Substitutions in a nanobody modelled against a Pirellulaceae hydrogenase maturation protease

Target, hydrogenase maturation protease: MNVNPSGQVVLGLGSLNGDDQFGWCVIDALLRSPIAVELHKIRHPIDILFWLDLASHVHVVDAAIGLPEHVCLWRLEGANPEHRNQIQMLPSHGTHDWGLSTTYRMAQSLGKPIERVTLWLGRAEAFQPQMAIGVDTQTALDVCLETLRKQLG

Starting nanobody (VHH): QVQLVESGGGLVQAGGSLRLSCTASGYTSSIDFTAWYRQAPGKERELVAAISKDGSTYYADSVKGRFTISRDNTKNTVSLQMDSLKPEDTAVYYCNALRFNRALRRTEEFWGQGTQVTVSS

Folding the sequences together gives this model.
């Protein structure tokens, strides 16, 4: 097994529900053609808090509804103050999970280094059980993989 | 294994108060977060309040100033004091505990069975 020395991690946040599979699909594809970072699938956004204690940078890949018009992949950086406001406004979409905005606010209150987080949000339409990933989300997947391989490979 | 038992639910008039308790048993020393969620009929479950192992708290905007989460480590109990209750607070309230498993590099999640809170006008 090749251990990635970069200290960075990519976390695919997702579930089995429709477009919410996006983050897990990104991780699966990266595992087939490895890049120089540690890769994990996660189900709960709170895992981000624990990875902020362990990694030099945390990339979170997730699906989101309500991206800006014509944006298929929205990159939000914790080091950018304008992006931080946008992260705080992200809607929750899990029925029993913390949302990304809630997790981000908790990270701030706990003094975690939120500047070390980058969100990679793929355009999603629906998170209904047993739905397949939609066309716009597939486009986001392709763009996300290309960008991640260029920036972290 | 962690087991969570909620208590304190019931029927109350608008403007009234209730105190929910969540008692944890089993292997509880490594719990990182305890939270209260609620689910109203026909709506998605939502996070209401959370408390971390170090005592930091979070509240949903809809309950800030009205609800207070607290922890008693000697009893392994997390409580939610709910004041100034509104009909919109009517829901089943669930206790949730989260523990980061460093060996598996993932969060373990434990849920109670829920307790009904009904706020009448």

The site is largely helical. On the target, Ile46, Phe50, Trp51 and Leu54 form a hydrophobic surface bordered by Glu38, His40 and Asp47, while a second helical stretch presents Met106 and Leu110. The nanobody's CDR3 covers the first region, CDR2 meets the second, and Phe33 of CDR1 spans both. Its framework lies against target Trp98, in a loop.

All structures and outcomes are computed predictions, with no laboratory measurement behind them. Numbering is sequential along each chain and follows no antibody scheme. Residues belong to the binder unless assigned to the target. Each mutant is made from, and compared with, the best design so far, called the baseline.

(1) Ser56Thr + Phe100Ile + Thr107His. In CDR2, Ser56 rests on target Leu110. In CDR3, Phe100 lies against target Phe50 and Leu54, and Thr107 hydrogen-bonds to target Asp47. The sequence containing these substitutions is predicted to bind more loosely and is set aside. It cannot be placed reliably on the target. Losing the aromatic ring or the hydrogen bond could be responsible, but the effects are not separable.

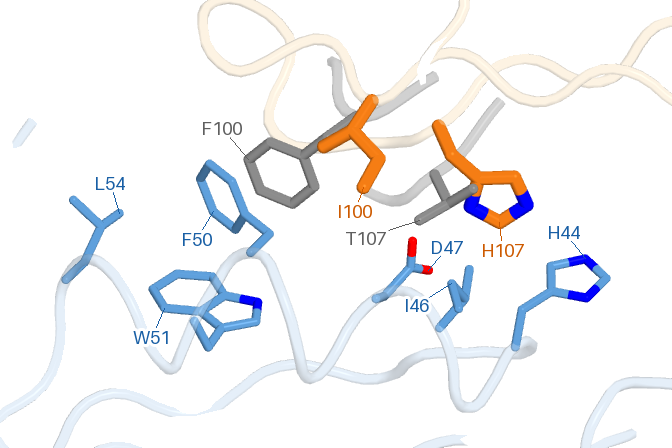
Thr107His and Phe100Ile, with old side chains gray, new ones orange, and target residues, including Asp47, Phe50 and Leu54, blue. Only one of the repeated predictions is pictured each time, with dashes for its possible hydrogen bonds; the discussion ignores those that don't recur across predictions.

(2) Tyr58Trp + Arg106Phe. Tyr58 of CDR2 contacts target Thr102 and Met106, whereas Arg106 of CDR3 has no consistent partner. With these substitutions, the complex is expected to form about as readily, and the baseline stands. Trp58 keeps the same neighbours and Phe106 gains none, suggesting that position 58 accommodates a larger aromatic ring.

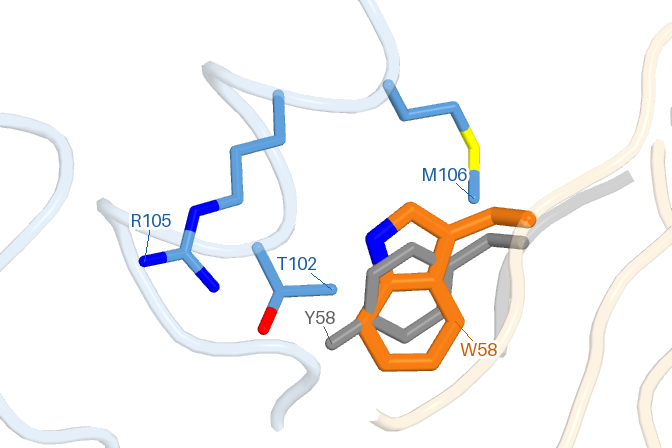
Tyr58Trp beside target Thr102, Arg105 and Met106.

(3) Asp54Tyr + Glu109Leu. Asp54 of CDR2 only grazes target Leu110, as Glu109 of CDR3 does target His44. In predicted binding, this mutant is far inferior to the baseline. No dependable pose emerges, and the marginal original contacts do not explain so large a loss.

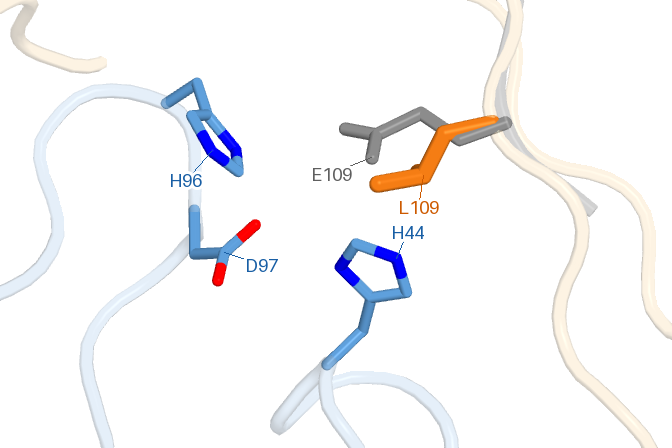
Glu109Leu, overlaid on the baseline pose, near target His44, His96 and Asp97.

(4) Ser56Arg + Thr107Arg. Ser56 touches target Leu110, and Thr107 hydrogen-bonds to target Asp47. The sequence containing both arginines is predicted to bind more tightly and becomes the baseline. Arg56 extends over target Leu110 and Gly111, while Arg107 forms a salt bridge with target Asp47 and a hydrogen bond with target His44. Elsewhere, Arg102 reaches target Leu54 and Tyr37 leaves target Asp97. Charge pairing and longer reach plausibly help, although neither substitution is tested alone.

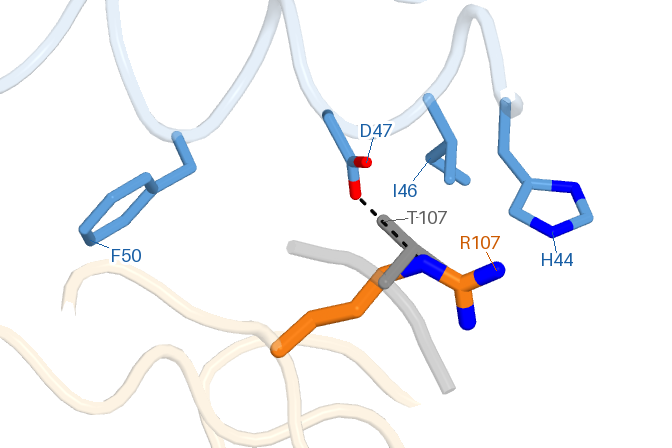
Thr107Arg among target His44, Ile46, Asp47 and Phe50.

(5) Arg56Tyr + Tyr58Thr + Arg105Asp. Arg56 covers target Leu110 and Gly111, and Tyr58 now meets target Arg105, Met106 and Ser109. The binder's own Arg105, in CDR3, pairs with target Glu38 and lies against target His40 and Trp51. With these changes, the complex is expected to form far less readily. The pose shifts: Tyr56 and Thr58 remain by target Met106, but Asp105 merely brushes target Phe50, and Arg107 loses its hydrogen bond to target His44. Repulsion between Asp105 and target Glu38 is one possible contributor.

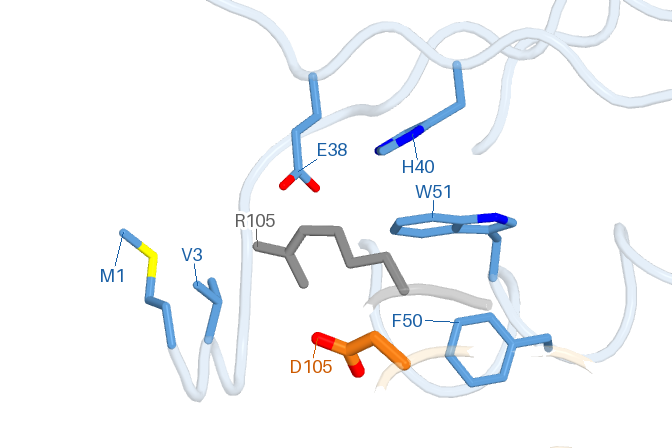
Arg105Asp with target Glu38, His40, Phe50 and Trp51.

(6) Arg105Gly. This removes the side chain that engages target Glu38, His40 and Trp51. In modelled binding, the mutant is inferior to the baseline. Gly105 makes no lasting contact, although Phe100 picks up target Trp51. The cost could reflect lost packing, the lost salt bridge or a more flexible loop.

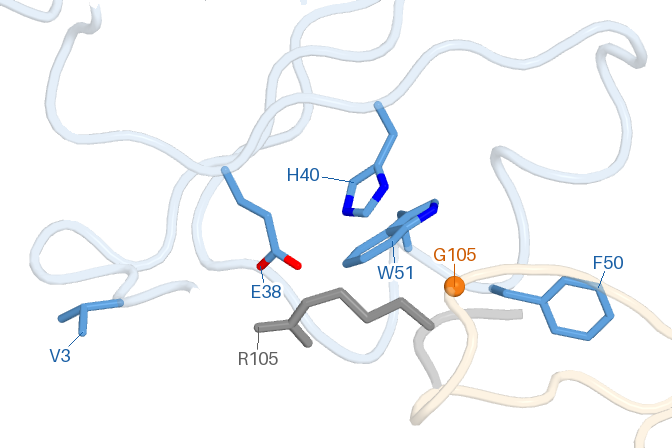
Arg105Gly near target Glu38, His40 and Trp51.

(7) Ser52Arg + Tyr58Leu + Arg102Pro. Ser52 of CDR2 skims target Leu110, Tyr58 meets target Arg105, Met106 and Ser109, and Arg102 of CDR3 touches target Leu54. This sequence is predicted to bind far more loosely. It adopts a different pose, with Arg52 salt-bridged to target Asp47, Leu58 on target Leu49 and Phe50, and Pro102 disengaged. A new salt bridge apparently need not compensate for abandoning the original arrangement.

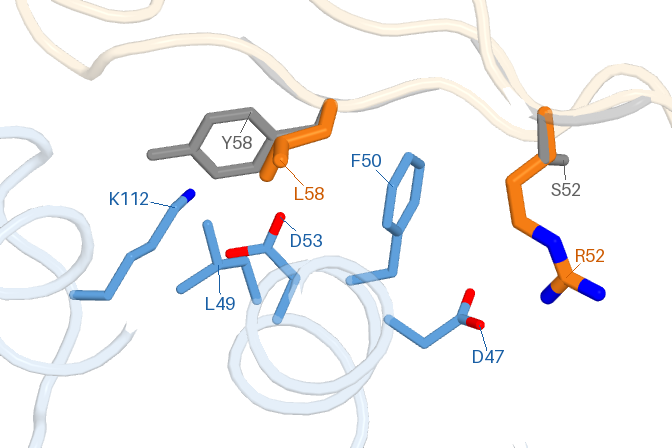
Tyr58Leu and Ser52Arg near target Asp47, Leu49 and Phe50, with the baseline binder overlaid on the mutant's pose.

(8) Thr57Asn. Thr57 of CDR2 makes only glancing contact with target Ser109 and Leu110. After this substitution, the complex is expected to form about as readily, and the baseline is retained. Asn57 is equally peripheral, so exchanging these small polar side chains probably alters little.

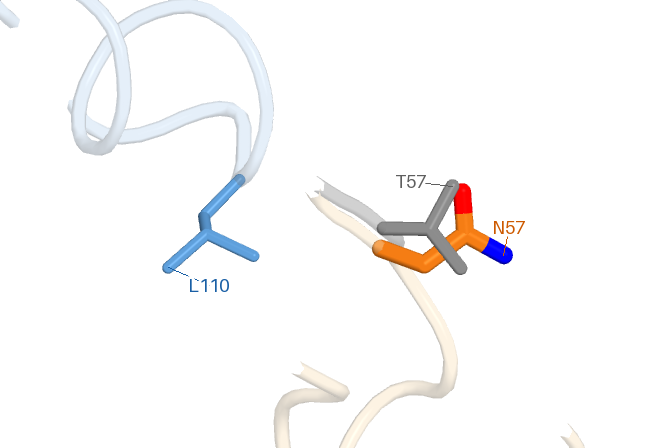
Thr57Asn beside target Leu110.

(9) Asp32Gln + Tyr58Phe + Leu98Lys. Asp32 of CDR1 has no stable contact in the baseline, Tyr58 lies on target Arg105, Met106 and Ser109, and Leu98 of CDR3 touches target Ile46. In predicted binding, the mutant is superior to the baseline and replaces it. Gln32 and Lys98 both reach target Phe50, with Lys98 retaining target Ile46, and Phe58 keeps the tyrosine's partners. Phe100 gains target Trp51, while Arg107 loses its hydrogen bond to target His44. The methylene groups of long polar side chains may help cover target Phe50, but no single substitution can be credited.

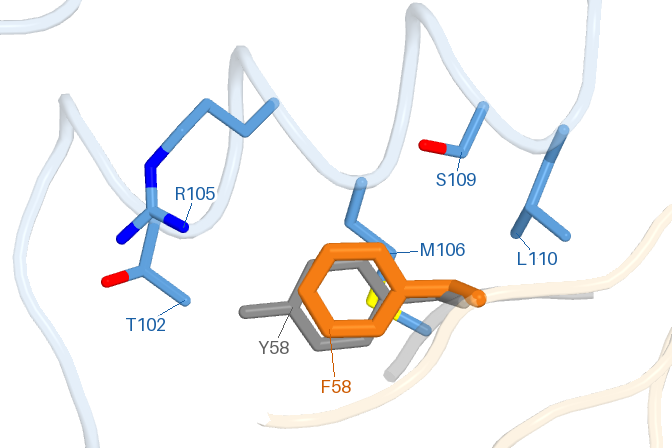
Tyr58Phe against target Arg105, Met106 and Ser109.

(10) Gln32Asp + Arg56Ser + Lys98Phe. Gln32 contacts target Phe50, Arg56 spans target Leu110 and Gly111, and Lys98 meets target Ile46 and Phe50. The resulting sequence is predicted to bind more loosely. In a shifted pose, Asp32 disengages, Ser56 scarcely reaches the target, and Phe98 keeps only target Ile46. Phe33 also leaves target Phe50. These losses may outweigh what Arg102 gains, namely contact with target Phe50 and a salt bridge to target Asp53.

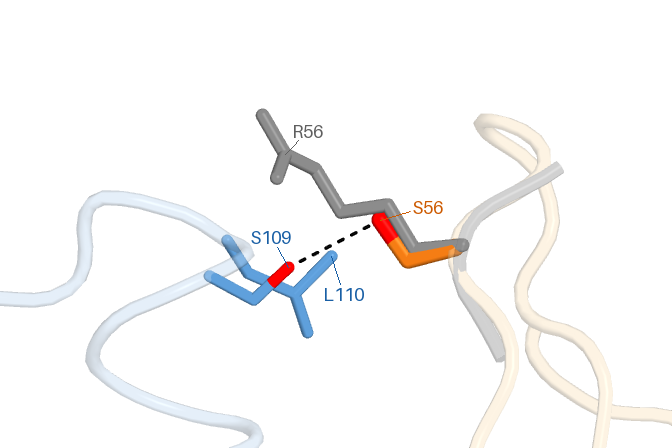
Arg56Ser near target Ser109 and Leu110, with the baseline binder overlaid on the mutant's pose.

(11) Arg56Ile. Arg56 lies across target Leu110 and Gly111, where the helix gives way to a loop. With isoleucine here, the complex is expected to form less readily. Ile56 contacts target Ser109 and Leu110 but misses target Gly111. Phe33 trades target Ile46 for target Leu110, and framework residues Tyr37 and Leu47 lose target Trp98 and Met106, respectively. Arginine's length or charge seems to suit this helix end better than a branched hydrocarbon.

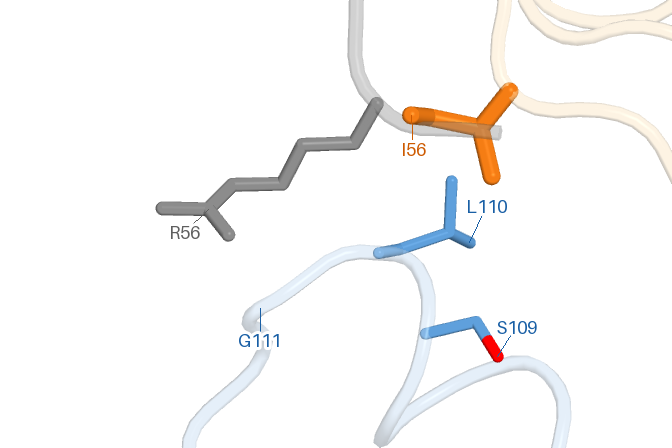
Arg56Ile with target Ser109, Leu110 and Gly111.

(12) Arg105Pro + Arg107Ile. Arg105 pairs with target Glu38 and rests on target His40 and Trp51. Arg107 pairs with target Asp47 and touches target His44, Ile46 and Phe50. In computed binding, the mutant is far inferior to the baseline. Its placement is uncertain. Neither replacement can form a salt bridge, and proline may also distort CDR3.

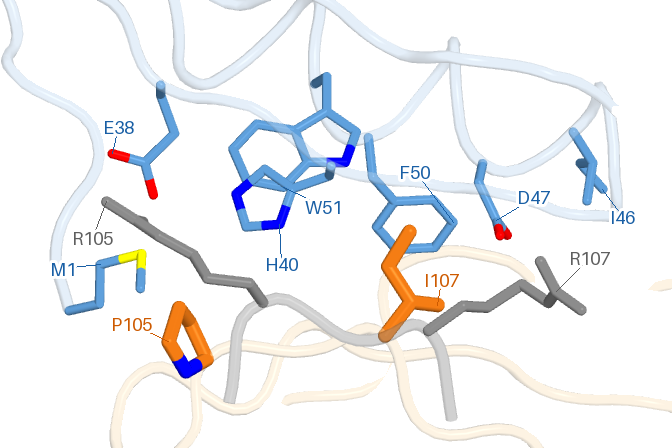
Arg107Ile and Arg105Pro with target Glu38, His40, Asp47 and Trp51.

(13) Arg56Tyr + Phe58Gln. Arg56 covers target Leu110 and Gly111, and Phe58 covers target Arg105, Met106 and Ser109. The sequence containing this pair is predicted to bind far more loosely. No trustworthy pose is obtained. Changing both residues presumably undermines the hold of CDR2 on this helix.

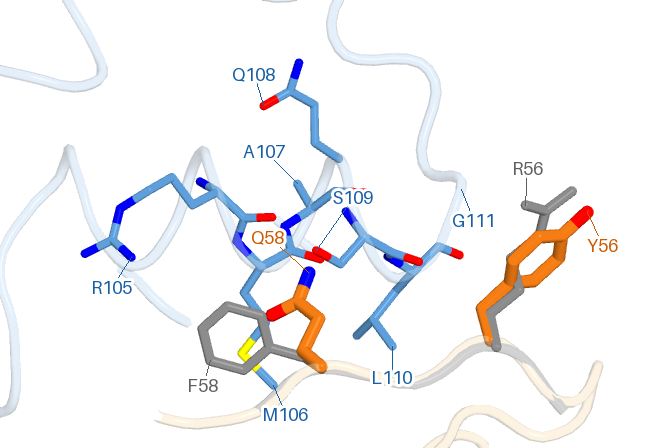
Phe58Gln and Arg56Tyr, overlaid on the baseline pose, along target Arg105 to Gly111.

(14) Arg107Phe. Arg107 forms a salt bridge with target Asp47 amid target His44, Ile46 and Phe50. With this substitution, the complex is expected to form far less readily. Phe107 settles on target Phe50 and Trp51, while Gln32, Tyr37 and Arg105 lose target Phe50, Trp98 and His40, respectively. Aromatic packing appears to be a poor replacement for charge pairing here.

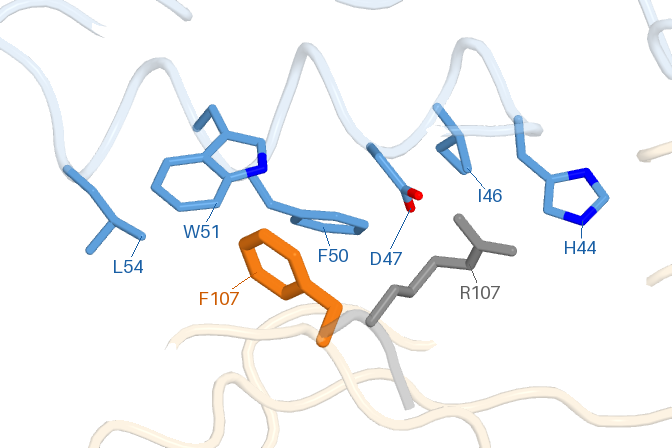
Arg107Phe among target His44, Asp47, Phe50 and Trp51.

(15) Arg56Val + Phe100Leu. Arg56 reaches target Leu110 and Gly111, and Phe100 sits on target Phe50, Trp51 and Leu54. In predicted binding, the mutant is inferior to the baseline. The pose shifts, Val56 misses target Gly111, Leu100 misses target Trp51, and some framework contacts lapse. Shorter reach could matter at either position, though Arg56Ile suggests that the change at 56 might suffice.

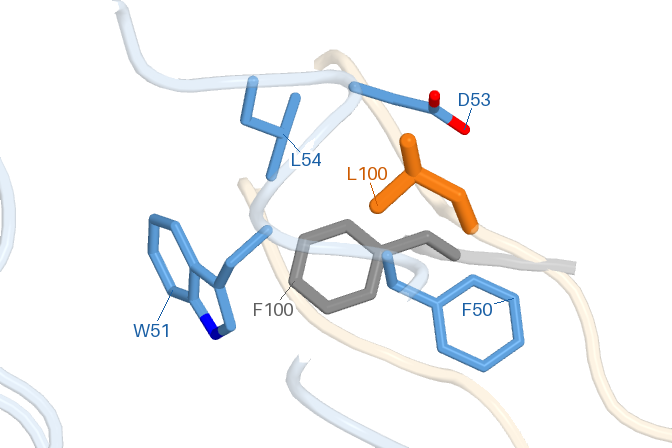
Phe100Leu against target Phe50, Trp51 and Leu54.

(16) Phe58Lys. The ring of Phe58 rests on target Arg105, Met106 and Ser109. The sequence containing lysine is predicted to bind far more loosely. It has no well-defined pose. The likely causes are loss of a flat hydrophobic surface over target Met106 and a new positive charge near target Arg105.

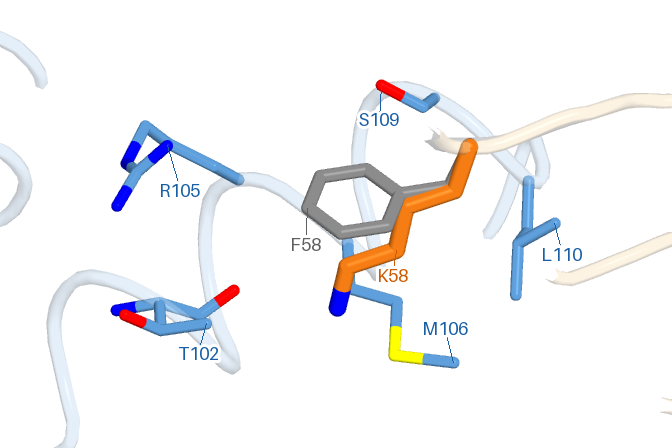
Phe58Lys, overlaid on the baseline pose, near target Arg105, Met106 and Ser109.

(17) Arg105Tyr. The binder's Arg105 pairs with target Glu38 and lies along target His40 and Trp51. With tyrosine here, the complex is expected to form about as readily, and the baseline keeps arginine. Tyr105 gives up the salt bridge but still contacts both target rings. Taken with Arg105Gly, this suggests that a large side chain packing there matters more than positive charge.

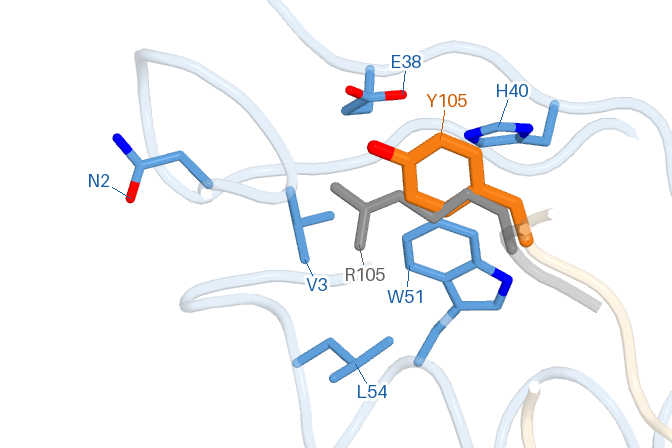
Arg105Tyr beside target Glu38, His40 and Trp51.

(18) Phe33Leu. Phe33 of CDR1 touches target Ile46, Phe50 and Met106. In predicted binding, the mutant is superior to the baseline and is carried forward. Leu33 retains only target Met106, so the contacts do not explain the gain. A smaller side chain might let neighbouring residues settle more comfortably.

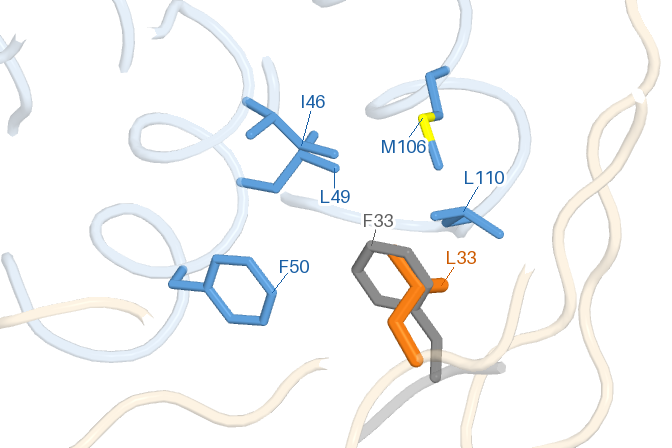
Phe33Leu among target Ile46, Phe50 and Met106.

The best design overall carries Asp32Gln + Phe33Leu + Ser56Arg + Tyr58Phe + Leu98Lys + Thr107Arg. Its interface is modelled with confidence, and its predicted binding is far better than that of the starting nanobody.

Final sequence: QVQLVESGGGLVQAGGSLRLSCTASGYTSSIQLTAWYRQAPGKERELVAAISKDGRTFYADSVKGRFTISRDNTKNTVSLQMDSLKPEDTAVYYCNAKRFNRALRRREEFWGQGTQVTVSS

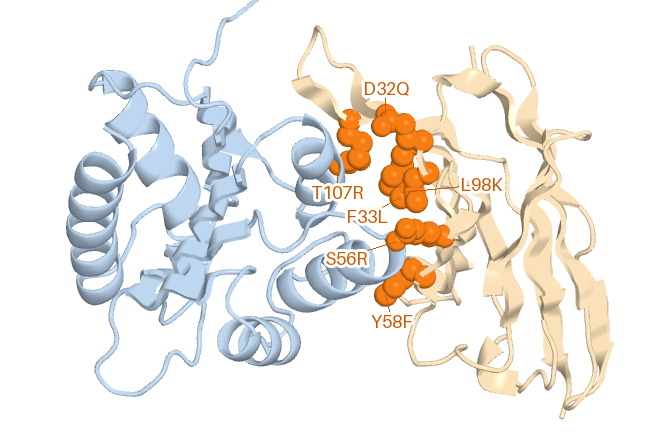
The whole final complex, with the target pale blue, the binder pale orange, and side chains that differ from the start as orange spheres.

The predictions favor a binder that covers the target's hydrophobic helical surface and meets its edges with long side chains. The clearest preferences are arginine at 107, paired with target Asp47, and an aromatic ring at 58, over target Met106. Phenylalanine, tyrosine and tryptophan all appear acceptable at 58. Arginine is favored at 56, where it reaches target Leu110 and Gly111. Position 105 calls for a large side chain, arginine or tyrosine, against target His40 and Trp51, while at 33 leucine is preferred to phenylalanine. Gln32, Lys98 and Phe100 surround target Phe50, although their support comes only from combined substitutions. Arg102 on target Leu54 and framework Leu47 on target Trp98 and Met106 complete the interface.

The predictions disfavor lysine at 58 and phenylalanine at 107 strongly, and also isoleucine at 56 and glycine at 105. They further advise against assuming that peripheral residues are free to change, since replacing Asp54 and Glu109 together with more hydrophobic side chains is very costly despite their minimal contact with the target.